# Designing a minibinder for a DUF4065 protein

The target is a DUF4065 domain-containing protein from Bifidobacterium.

Target sequence: MMCGALDVADYILQEKGRLTAFQLQKLLYYCKAWSLVWGNAPVFGEPIAAWGDGPVVYDVYKRHAHQYSVIADDIHGDRDKVPADYMPLLDGVLSSYGRMGGDDLRDLTHAEEPWKDAYNGNNGLKAATISDESMHDYYSRLMNSDETTRRNHHVPHFTVRPVVDINEKDFEWLTSQL

Starting binder: SEMTPEKAKERRLQAILKVLKEVLASGDDTDENITRLTKKYADKFVVAFADAFVDATFKVWKKLKKLREAAAQ

Every structure and outcome here is computed from models of the binding interface rather than measured.

## Design 1

Problem: What happens when the binder takes Arg12Thr and Gln14Leu in helix 1, plus Ala52Phe in helix 3?

Solution: Predicted affinity holds steady, so the starting binder remains the parent, the design on which mutations are made. Position 12 loses its hydrogen bond to target Asn40, position 14 still only grazes target Trp173, and Phe52 settles against target Arg161 and Pro162. Gains and losses may cancel.

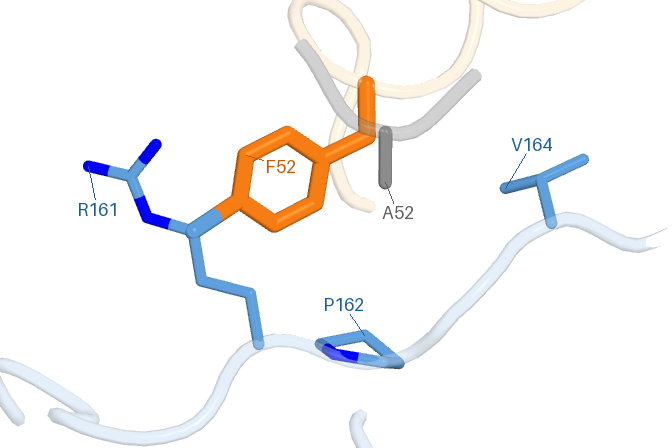
Ala52Phe, with the old side chain in gray, the new in orange, and target Arg161, Pro162 and Val164 in blue. Here and below, any dashes link polar atoms that lie close in one sampled model; the text follows the consensus of the predictions, so the two can differ.

## Design 2

Problem: How does Leu20Trp in helix 1 fare?

Solution: It ranks level with the parent and is dropped. Leucine touches target Leu178, while tryptophan also reaches Phe171, Leu174 and Thr175. Binder Leu17, however, loses contact with target Trp173 and Leu174, so the large ring may simply redistribute packing.

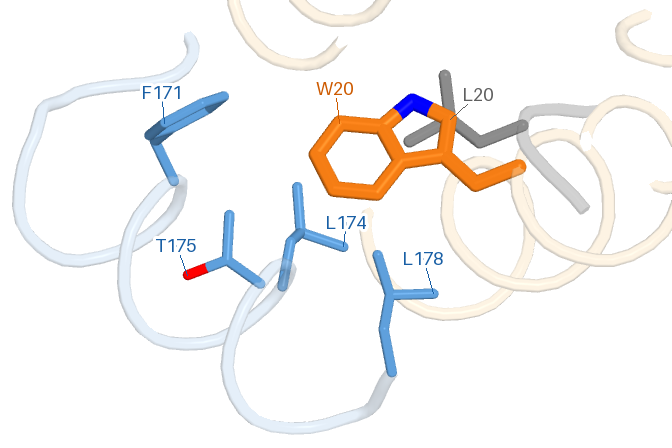
Leu20Trp beside target Phe171, Leu174, Thr175 and Leu178.

## Design 3

Problem: What does Ala48Pro do in the loop before helix 3?

Solution: Predicted affinity increases sharply, and this becomes the parent. Alanine rests against target Met143, whereas proline sits against Val37 and Ser140. Proline's ring restricts the backbone, which may hold the loop in a shape that suits this surface.

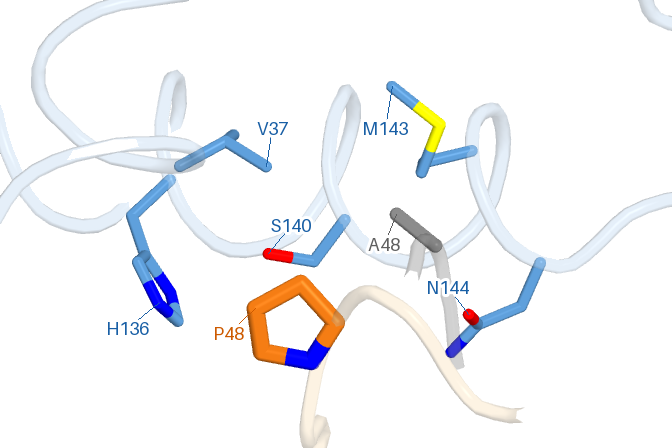
Ala48Pro among target Val37, Ser140 and Met143.

## Design 4

Problem: Does Val46His, in the same loop, make a difference?

Solution: Predicted affinity is essentially unchanged, and the parent stays. Both side chains lie against target Asp137 and Arg141, and the more polar histidine finds no hydrogen bond there.

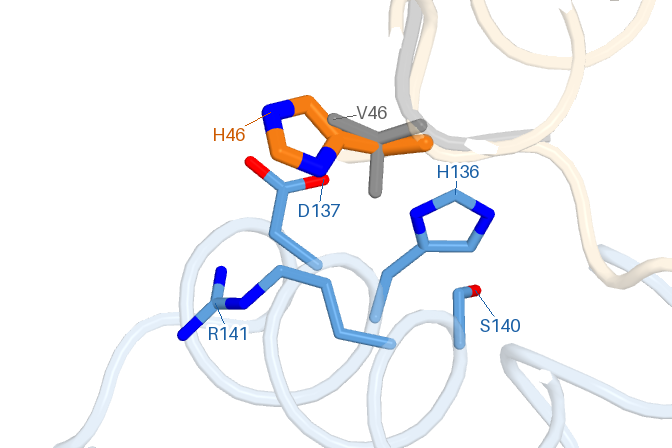
Val46His near target Asp137 and Arg141.

## Design 5

Problem: What if Val46His comes with Leu24Ile in helix 1 and Ala52Ser in helix 3?

Solution: The design ranks higher, and all three mutations carry forward. Ile24 keeps the contact with target Leu178, and His46 touches target Asp137. Where alanine only skimmed the target, Ser52 meets Arg161 and hydrogen-bonds to the backbone of Pro162. That bond is a plausible contributor, but the serine is not tested alone.

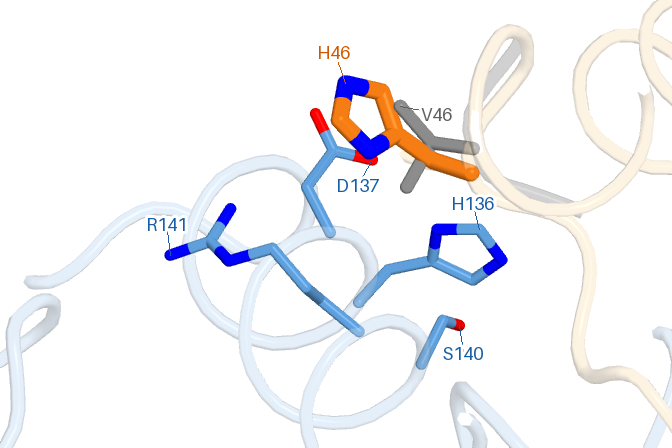
Val46His with target His136, Asp137, Ser140 and Arg141.

## Design 6

Problem: How does the interface respond to Asp43Glu in helix 2?

Solution: Predicted affinity decreases, so Asp43 stays. Aspartate hydrogen-bonds to target Asn144, which glutamate only brushes. The charge is the same, suggesting that the extra methylene puts the carboxylate out of position.

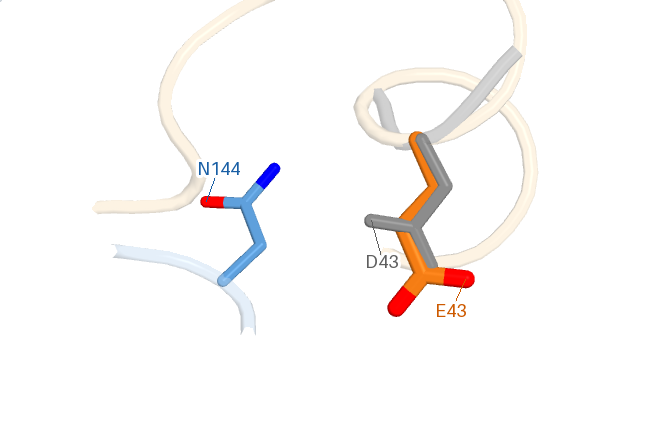
Asp43Glu next to target Asn144.

## Design 7

Problem: What follows from Arg12Ala in helix 1?

Solution: The mutation is expected to reduce affinity and is dropped. Arginine hydrogen-bonds to target Asn40 and leans on Val164, while alanine makes no lasting contact. Lost reach may explain this, although threonine also gave up the bond in design 1, where other mutations may have masked the cost.

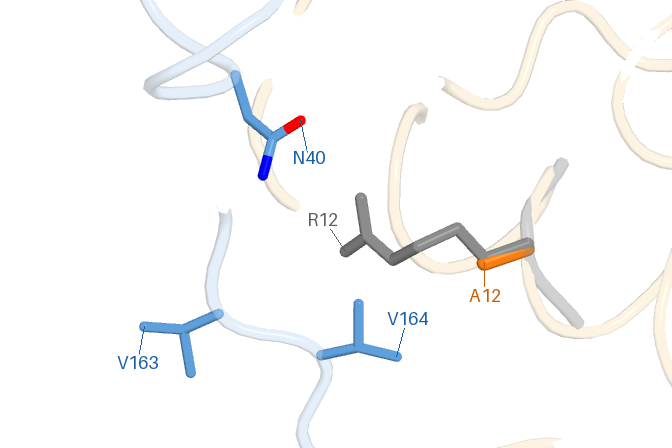
Arg12Ala with target Asn40, Val163 and Val164.

## Design 8

Problem: How do Val60Thr, Lys63Glu and Leu64Phe behave together in helix 3?

Solution: The combination ranks lower, and the parent stands. Thr60 keeps target Phe171 and adds Leu174, while Phe64 trades target Phe171 for Thr175. Glu63 loses both the lysine's salt bridge to target Glu168 and its contact with Phe171. Placing an acid near another acid is a likely liability, though the effects are not separated.

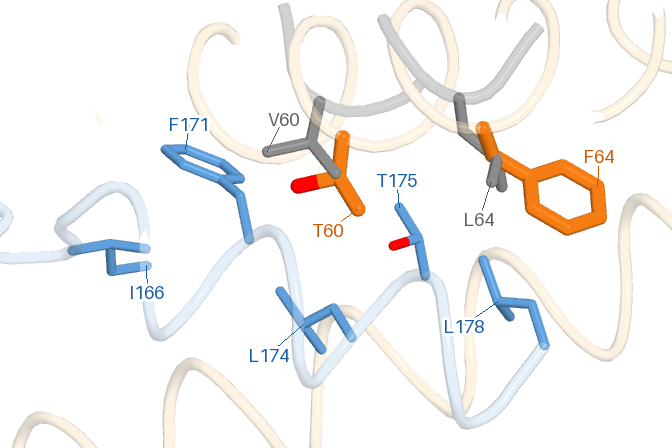
Leu64Phe and Val60Thr facing target Phe171, Leu174, Thr175 and Leu178.

## Design 9

Problem: What about Ser1Gln and Met3Ile at the N-terminus, with Asp55Glu in helix 3?

Solution: Predicted affinity decreases, and none is kept. Position 1 remains peripheral, and Glu55 preserves the salt bridge to target Arg161. Ile3 retains target Asp132, Glu133 and His136 but misses Leu36. Its shorter reach might matter, but the contacts do not single out a cause.

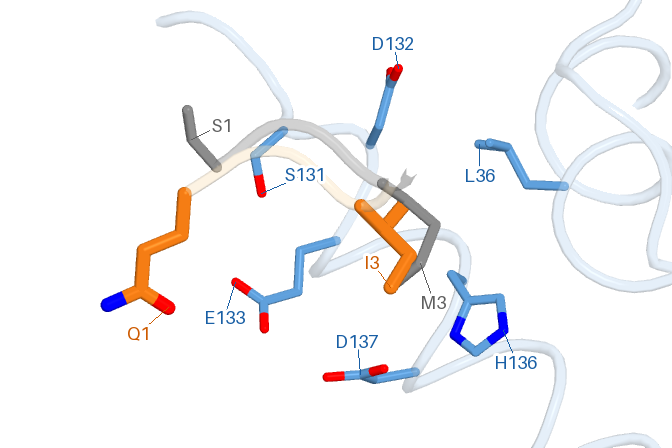
Met3Ile and Ser1Gln near target Leu36, Asp132, Glu133 and His136.

## Design 10

Problem: What is the effect of Asp55Trp in helix 3?

Solution: It ranks lower, so Asp55 remains. The salt bridge to target Arg161 disappears, and tryptophan finds no stable contact in exchange. This position appears to need a negative charge more than bulk.

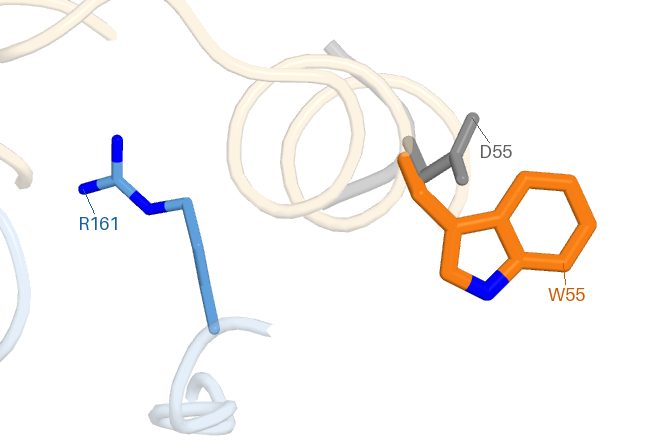
Asp55Trp opposite target Arg161.

## Design 11

Problem: How does Leu64Phe do on its own?

Solution: Predicted affinity hardly moves, and the parent is retained. Phenylalanine keeps leucine's contacts with target Phe171 and Leu178 and adds Thr175, while some contacts elsewhere lapse. The decrease in design 8 therefore probably involves Lys63Glu or Val60Thr.

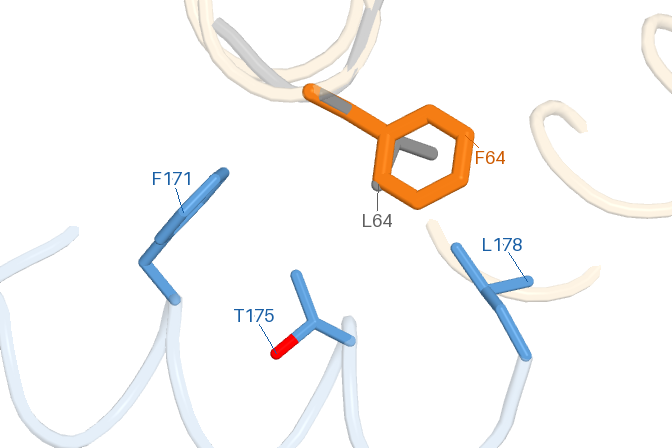
Leu64Phe beside target Phe171, Thr175 and Leu178.

## Design 12

Problem: Does a flexible side chain, Leu64Met, change the picture?

Solution: The design ranks about the same, so leucine stays. Methionine also adds target Thr175 to Phe171 and Leu178, suggesting that leucine already covers the useful part of this patch.

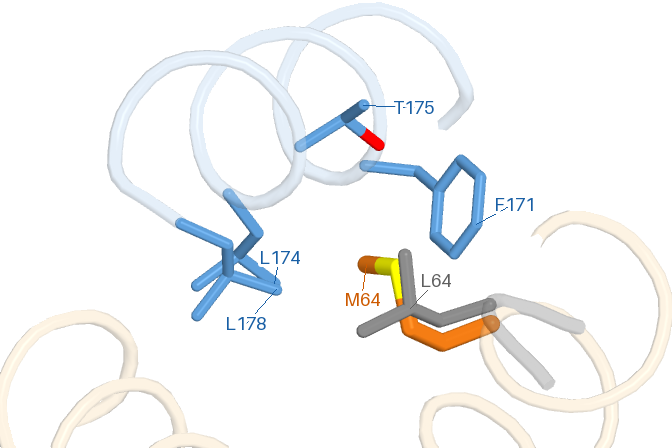
Leu64Met with target Phe171, Leu174, Thr175 and Leu178.

## Design 13

Problem: What does Leu20Val do in helix 1?

Solution: No real change in affinity is predicted, and Leu20 remains. Valine still reaches target Leu178, although binder Leu17 loses that contact. With tryptophan also neutral, size seems to matter little here.

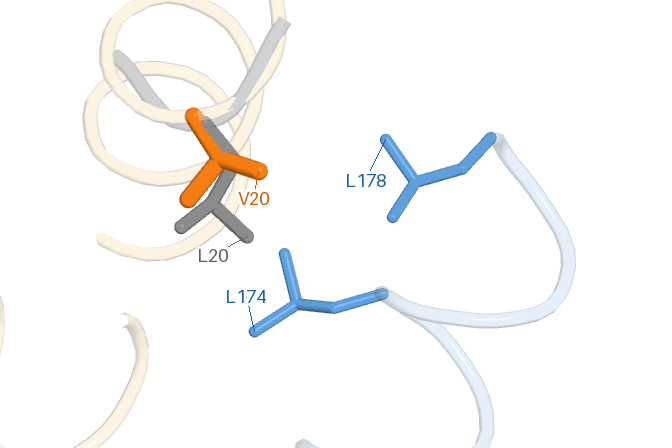
Leu20Val near target Leu174 and Leu178.

## Design 14

Problem: How does the binder's loop respond to Pro48Ile?

Solution: Predicted affinity decreases steeply, and proline stays. In this parent, proline touches target Val37, Ser140, Met143 and Pro162, and isoleucine swaps Ser140 for Trp38. Alanine and isoleucine both contact the target yet rank far below proline, pointing to its ring shape or backbone constraint over hydrophobicity alone.

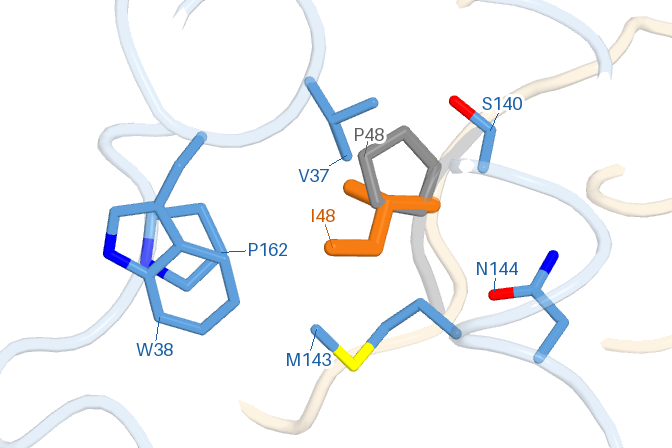
Pro48Ile among target Val37, Trp38, Ser140, Met143 and Pro162.

## Design 15

Problem: What happens with Ala50Phe, further along that loop?

Solution: This mutation is expected to enhance affinity and gives the new parent. Alanine touches only target Pro162, while phenylalanine extends to Val37, Trp38, Met143 and Phe158. The ring probably buries a hydrophobic patch that a methyl group cannot cover.

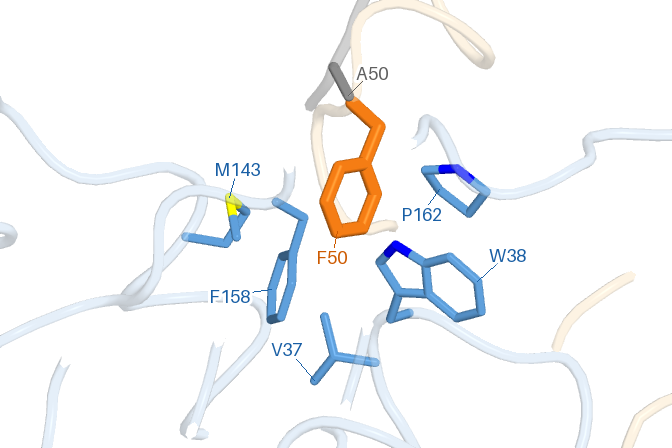
Ala50Phe with target Val37, Trp38, Met143, Phe158 and Pro162.

## Design 16

Problem: Where does Leu64Tyr in helix 3 rank?

Solution: It comes out about even with the parent and is not adopted. Like phenylalanine and methionine, tyrosine keeps target Phe171 and Leu178 and adds Thr175. Its hydroxyl gains no hydrogen bond to the target.

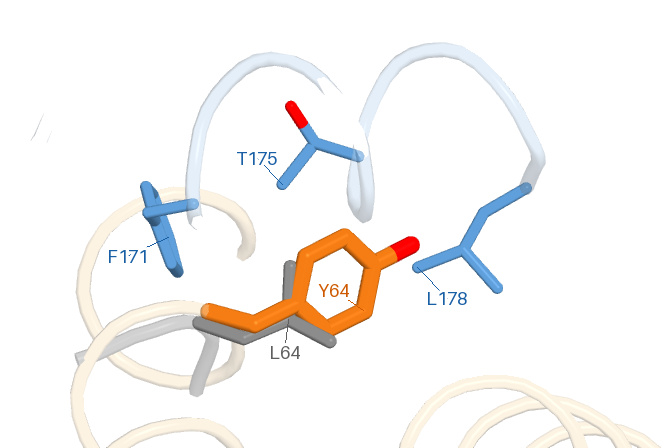
Leu64Tyr facing target Phe171, Thr175 and Leu178.

## Design 17

Problem: What does a charge in helix 1, Ile24Arg, do?

Solution: Predicted affinity stays much the same, so Ile24 is kept. Arginine maintains the contact with target Leu178 and adds a hydrogen bond to its backbone. That bond may only repay the cost of displacing water and ordering a long side chain.

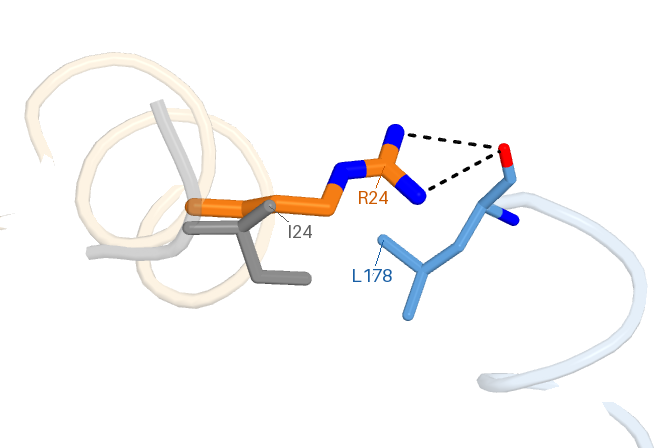
Ile24Arg beside target Leu178.

## What this target wants from a binder

Design 15 is the best overall and ranks far higher than the start. It carries Leu24Ile, Val46His, Ala48Pro, Ala50Phe and Ala52Ser.

Final binder: SEMTPEKAKERRLQAILKVLKEVIASGDDTDENITRLTKKYADKFHVPFFDSFVDATFKVWKKLKKLREAAAQ

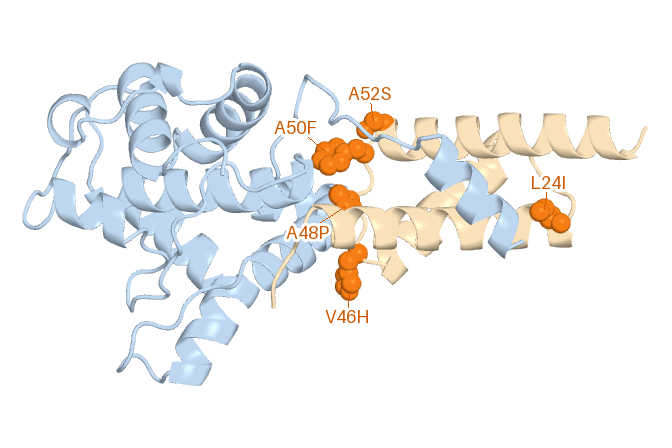
The final complex, with the target in pale blue, the binder in pale orange, and side chains that differ from the start as orange spheres.

The predictions most clearly favor a binder loop with proline at 48, against target Val37 and Ser140, and phenylalanine at 50, in the hydrophobic patch around target Trp38, Met143 and Phe158.

They also favor well-placed polar side chains: Asp43 for target Asn144, Asp55 for target Arg161, and arginine over alanine at 12. Ser52 for the backbone of target Pro162, and Lys63 for target Glu168, have support only from combined mutations.

Binder Leu13, Ile16, Leu17, Leu20, Ile24, Val60, Leu64 and Leu67 cover the target's hydrophobic C-terminal stretch. Positions 20, 24 and 64 tolerate substitution, but extra contacts there bring no predicted gain. The models favor keeping this face largely nonpolar, and they disfavor replacing Pro48, lengthening Asp43, trimming Arg12 to alanine or trading the charge at 55 for bulk.